Substitutions in a minibinder against a Streptomyces STAS domain protein

The target is a STAS domain-containing protein from Streptomyces.

Target sequence: MSSASESLGAQYAKNGIWVVSAQGDLDLRSLPPLRHALEGAAHEHEVVVLDAGAVTFTDSSALNLLLTAHRLTTLRIAAAPDQLRELLEITGTDQVLHLYPTLDEALNPTG

Starting minibinder: PTEADRELERAARPAIAAVRREFKIVVDRFLRDPSDESLDALMDATVEYFREFNIIFRYLHRRGELEAAAQ

Predicted complex (target, then binder):
Amino acid sequence: MSSASESLGAQYAKNGIWVVSAQGDLDLRSLPPLRHALEGAAHEHEVVVLDAGAVTFTDSSALNLLLTAHRLTTLRIAAAPDQLRELLEITGTDQVLHLYPTLDEALNPTG
Amino acid sequence: PTEADRELERAARPAIAAVRREFKIVVDRFLRDPSDESLDALMDATVEYFREFNIIFRYLHRRGELEAAAQ
Repeated sequence: MSSASESLGAQYAKNGIWVVSAQGDLDLRSLPPLRHALEGAAHEHEVVVLDAGAVTFTDSSALNLLLTAHRLTTLRIAAAPDQLRELLEITGTDQVLHLYPTLDEALNPTG
Repeated sequence: PTEADRELERAARPAIAAVRREFKIVVDRFLRDPSDESLDALMDATVEYFREFNIIFRYLHRRGELEAAAQ
């Protein structure tokens, strides 16, 4: 059995906010479980935090998922890796999406 | 850096330029007038620029690896 990375991590509530964790490579092959979980959470919750702290690689399919979730719910993106954050800045979509440097800040957006 | 790394950087430069020149127009339109229609246009543009984005993603990822190795 190969040890392929899985994109979907833990899902849980913290501070009354639903958290969906992402991990590993986010690409066309790996995204379907994460997409299903995130879209499901978006239909059930007015605010969803995506914890991206364990994400190691993304491609353009991840951006499409983030924008889909943005349409469906109030999406907060926590701890996006430098590769993703810089792409969002190059494209200007960092002005569309709500990025937080850490999970704690996404759960407590006072600053 | 290898010759493959230099080739990736050479491909990334025009991809970044095209995204900054062309894709950002769609982003700016959405920010000025947020709607389901303008968000659809933005999402359609992510498909249109799929190749440029993947070149940029590969470049940024590889650059990060090289910076970490040089630490």

Nothing here has been measured; all structures and effects on binding are computed predictions.

1. The first mutant carries Lys24Met in helix 1 of the binder, where the lysine rests against target Thr91 and Gly92. Introducing Lys24Met greatly decreases predicted affinity. The mutant cannot be placed reliably on the target, so contacts offer no explanation, and the starting design remains the parent sequence.

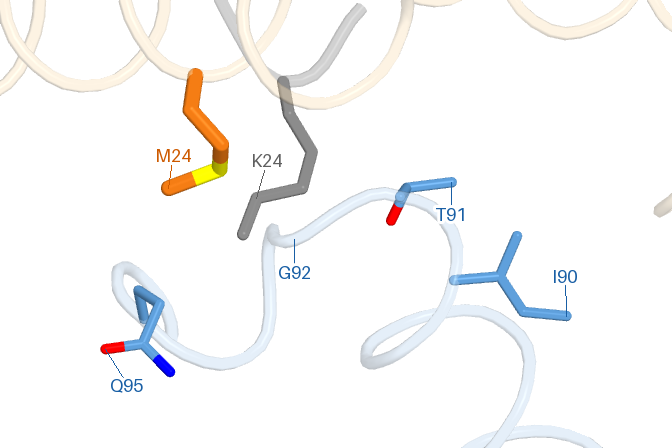
Lys24Met near target Thr91 and Gly92, with the old side chain gray, the new one orange and target residues blue. Only one of the repeated predictions is pictured each time, with dashes for its possible hydrogen bonds; some don't hold up in repeat predictions, and the text doesn't count them.

2. Leu31Trp/Asn54Lys/Phe57Tyr alters both helices. Binder Leu31 touches target Gln95 and Val96, Asn54 hydrogen-bonds to the backbone of target Ser60, and binder Phe57 lies among target Thr58, Asp59, Ser60, Gln83, Leu84 and Leu87. Set against the parent sequence, this variant is modelled as a far weaker binder and is dropped. No dependable complex emerges, and the loss cannot be assigned to any one substitution.

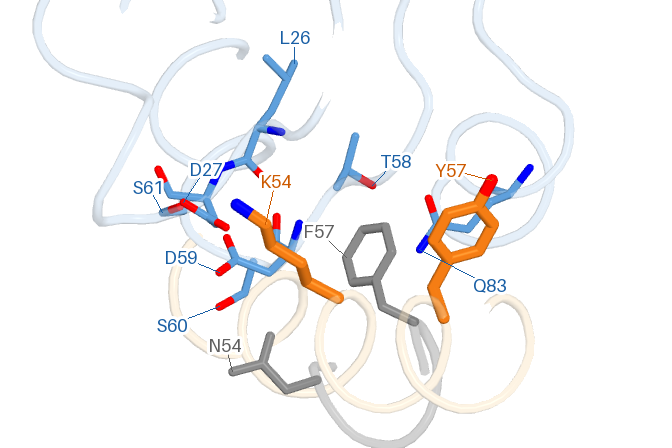
Phe57Tyr and Asn54Lys, laid onto the parent's pose, near target Asp59, Ser60 and Gln83.

3. Met43Ile changes a helix 2 residue lying against target Leu67 and Thr68. Put simply, the binder is predicted to stick more tightly, and Met43Ile joins the parent sequence. Isoleucine touches target Leu67 and Arg71, while binder Asp36 and Asp40 settle against Arg71 and binder Leu39 reaches target His70. A shorter, branched side chain may let the helices fit more closely.

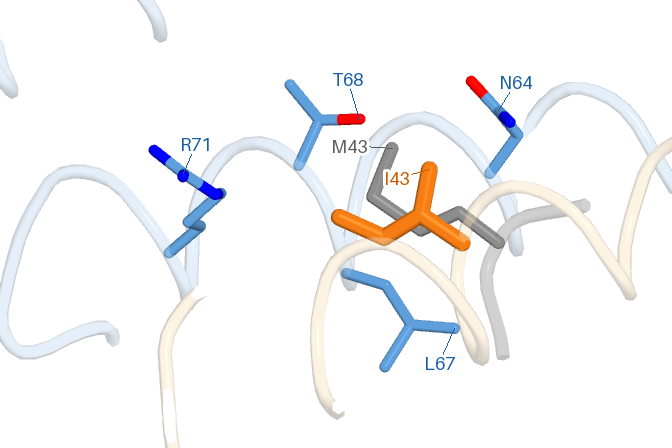
Met43Ile beside target Leu67, Thr68 and Arg71.

4. Asp36Leu replaces a helix 2 aspartate that forms a salt bridge with target Arg71. The substitution leaves computed affinity essentially unchanged and is not kept. Leucine still touches the arginine, so nonpolar contact may offset the lost charge pair.

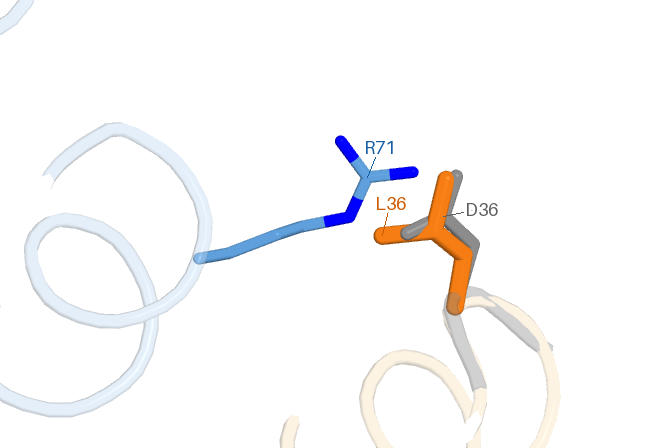
Asp36Leu beside target Arg71.

5. Leu42Ile moves the branch point of a helix 2 side chain touching target Leu67 and Val96. This variant is predicted to be about equivalent to the parent sequence, which stands. Isoleucine retains only Leu67, and small gains and losses elsewhere appear to cancel.

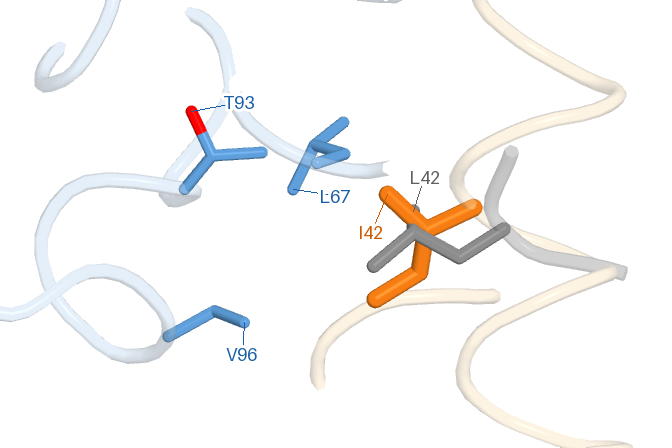
Leu42Ile with target Leu67, Thr93 and Val96.

6. Val27Thr puts a hydroxyl on helix 1 where valine meets target Gly92. The binder is expected to stick much as before, and valine stays. Threonine touches target Gly92 and Thr93 and hydrogen-bonds to the Thr91 backbone, a bond that may only repay the cost of taking the hydroxyl out of water.

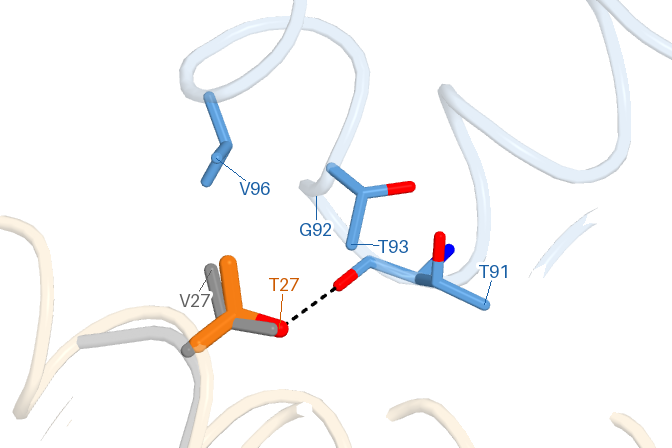
Val27Thr beside target Thr91, Gly92 and Thr93.

7. Phe23Asn removes a helix 1 ring that covers target Thr91 and Thr93. Introducing it lowers predicted affinity, so phenylalanine is retained. Asparagine hydrogen-bonds to the Thr91 backbone but loses Thr93, and some helix 2 contacts also lapse. A small amide probably cannot replace the ring's broad nonpolar surface.

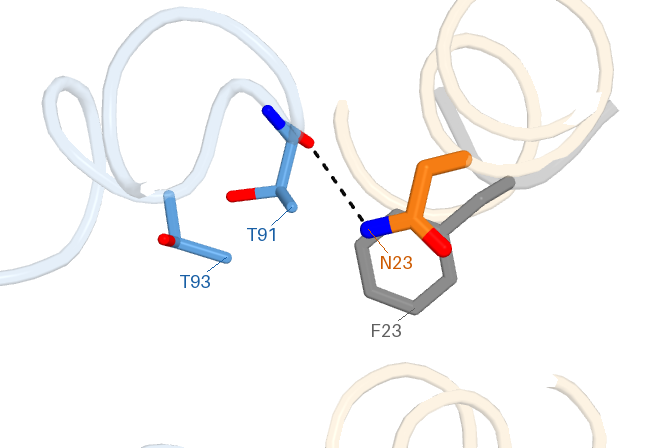
Phe23Asn with target Thr91 and Thr93.

8. Ile43Ala trims the helix 2 side chain that meets target Leu67 and Arg71. Compared with the parent sequence, the mutant is a weaker binder in the model and is set aside. Both contacts vanish, leaving a backbone hydrogen bond to target Asn64. Taken with the methionine result, this suggests that the site needs nonpolar bulk of a compact shape.

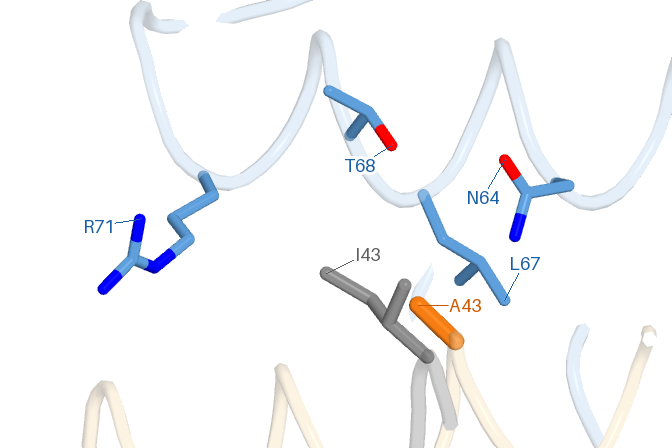
Ile43Ala near target Asn64, Leu67 and Arg71.

9. Val27Lys places a long, charged side chain where helix 1 touches target Gly92. In short, the binder is predicted to hold less tightly, and the substitution is discarded. Lysine keeps the contact and adds a hydrogen bond to target Gln95, so contacts alone do not explain the loss. Since threonine is tolerated, length or charge may be responsible.

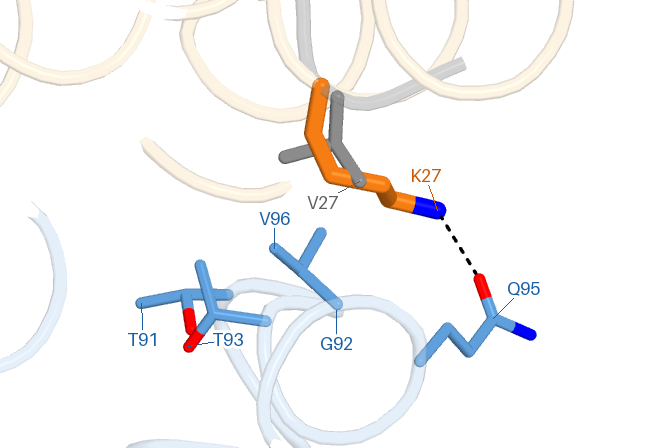
Val27Lys near target Gly92 and Gln95.

10. Leu39Trp enlarges a helix 2 residue resting on target His70 and Arg71. Introducing the indole leaves modelled affinity about the same, and leucine remains. Tryptophan also reaches target Leu67, but binder Asp36 and Asp40 lose their packing against Arg71, so the ring may gain contact at its neighbours' expense.

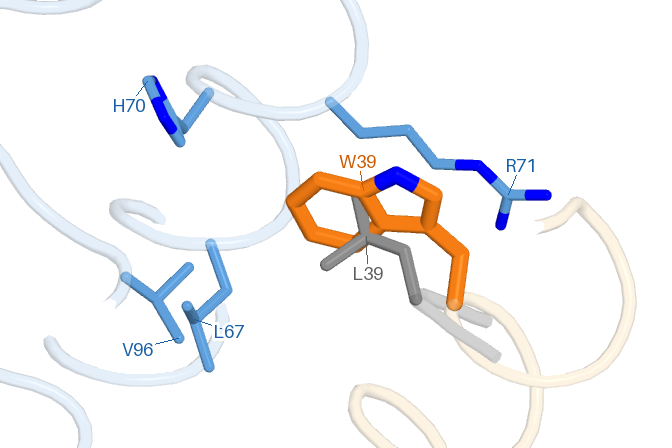
Leu39Trp with target Leu67, His70 and Arg71.

11. Arg63Tyr replaces the helix 2 arginine that forms a salt bridge with target Glu86. This variant is a weaker predicted binder than the parent sequence and is not carried forward. Tyrosine finds no lasting partner on the target, suggesting that the charge pair helps secure this end of the helix.

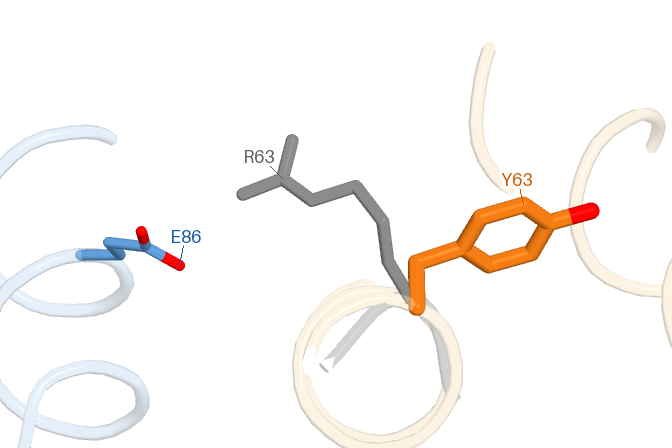
Arg63Tyr beside target Glu86.

12. Phe57Gly removes the binder's helix 2 ring from among target Thr58, Asp59, Ser60, Gln83, Leu84 and Leu87. Put simply, the binder is computed to stick more tightly, and this mutant becomes the parent sequence. Glycine keeps only a backbone hydrogen bond to target Gln83, but binder Ile43 and Thr46 gain backbone hydrogen bonds to target Asn64 and Ser60, respectively. Although some other contacts are lost, removing the ring may let the helix seat better.

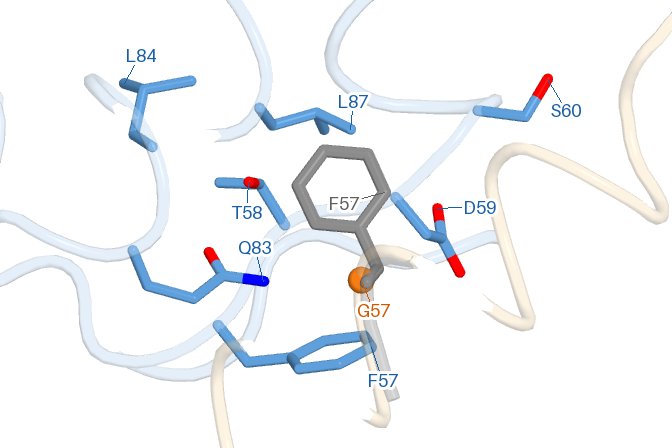
Binder Phe57Gly among target Asp59, Ser60, Gln83 and Leu87.

13. Glu48Arg reverses the charge of a helix 2 residue with no persistent target contact. The substitution has little effect on predicted affinity and is left out. Arginine likewise finds no partner, consistent with a position outside the interface.

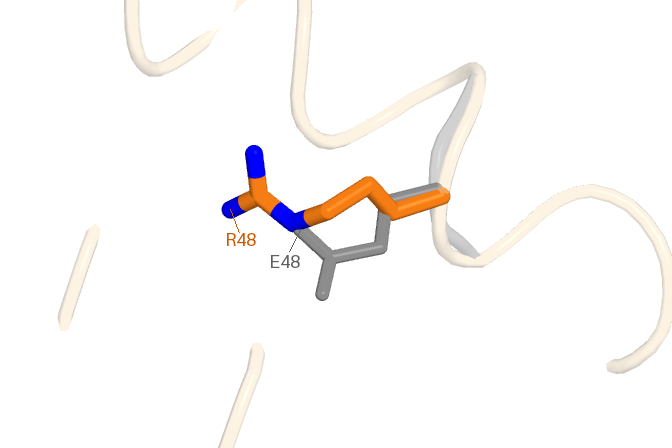
Glu48Arg, with no target residue near enough to draw.

14. Leu42Ile/Phe53Leu/Gly57Ala falls entirely in helix 2. Leu42 touches target Leu67, Phe53 meets target Ser60, Leu63 and Thr91, and Gly57 has its backbone bond to target Gln83. Set against the parent sequence, this variant is a stronger binder by prediction, and all three substitutions are kept. Ile42 still touches Leu67, Leu53 gives up Thr91, and Ala57 adds contact with target Phe57 and Asp59. Binder Arg20 also gains a salt bridge to target Glu89. Alanine may steady the helix without crowding the target, and Leu42Ile was neutral in an earlier parent, but no single substitution can be credited.

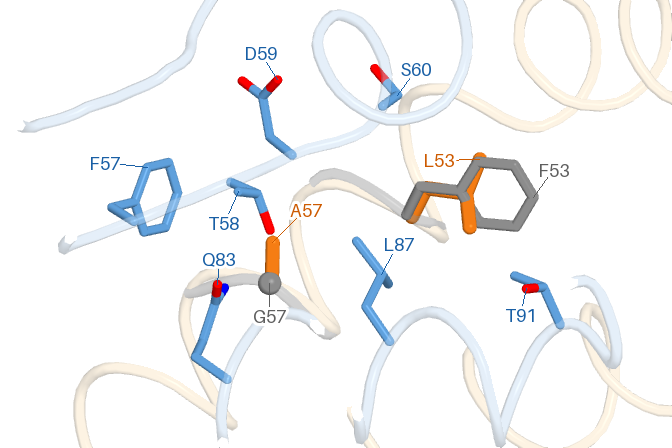
Phe53Leu and Gly57Ala near target Phe57, Asp59, Ser60 and Gln83.

15. Leu60Asn makes a helix 2 position polar where leucine lies against target Glu86, Leu87 and Ile90. The binder is expected to stick about as well as before, and leucine is retained. Asparagine only grazes these residues and target Gln83, suggesting that close packing here contributes little.

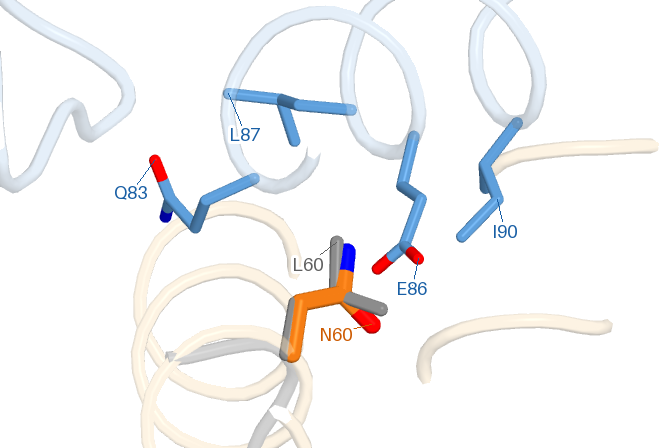
Leu60Asn near target Glu86, Leu87 and Ile90.

16. Arg58Lys shortens a basic helix 2 residue that leans on target Phe57. Introducing it leaves computed affinity much the same, so the parent sequence stands. Lysine merely brushes the ring, which implies that this contact is a minor one.

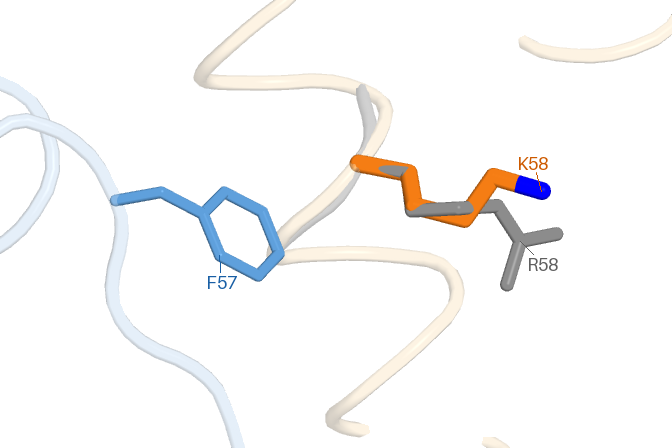
Arg58Lys beside target Phe57.

The best design of the series carries Leu42Ile/Met43Ile/Phe53Leu/Phe57Ala relative to the start and is predicted to bind far more strongly.

Final sequence: PTEADRELERAARPAIAAVRREFKIVVDRFLRDPSDESLDAIIDATVEYFRELNIIARYLHRRGELEAAAQ

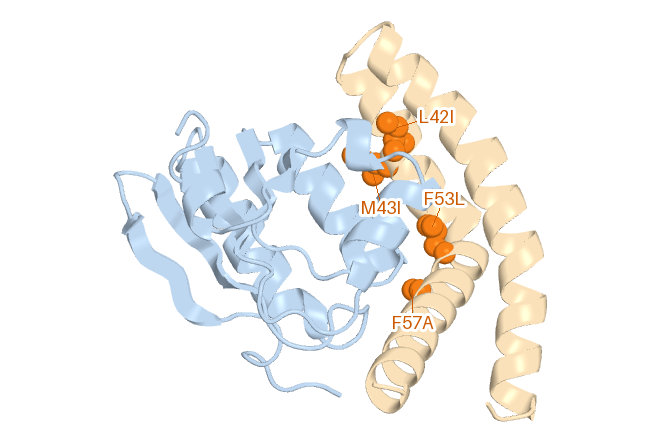
The final complex, with the target pale blue, the binder pale orange and side chains that differ from the start as orange spheres.

Against this target, the predictions favor compact nonpolar side chains along binder helix 2. Isoleucine at 43, facing target Leu67, does better than methionine or alanine. Position 57, beside target Asp59 and Gln83, prefers a small residue: glycine outperforms phenylalanine, and alanine serves well together with Ile42 and Leu53. On helix 1, the predictions favor phenylalanine at 23 against target Thr91, lysine over methionine at 24, and valine or threonine at 27 beside target Gly92.

Salt bridges flank these contacts. Binder Arg63 opposite target Glu86 appears worth keeping, whereas binder Asp36 can give up its charge. Binder positions 39, 48, 58 and 60 also tolerate the substitutions tried. The changes to avoid, by prediction, are Phe23Asn, Lys24Met, Val27Lys, Ile43Ala, Arg63Tyr and the combination Leu31Trp/Asn54Lys/Phe57Tyr. In these models, a side chain that fits its site appears to matter more than extra contacts or an added hydrogen bond.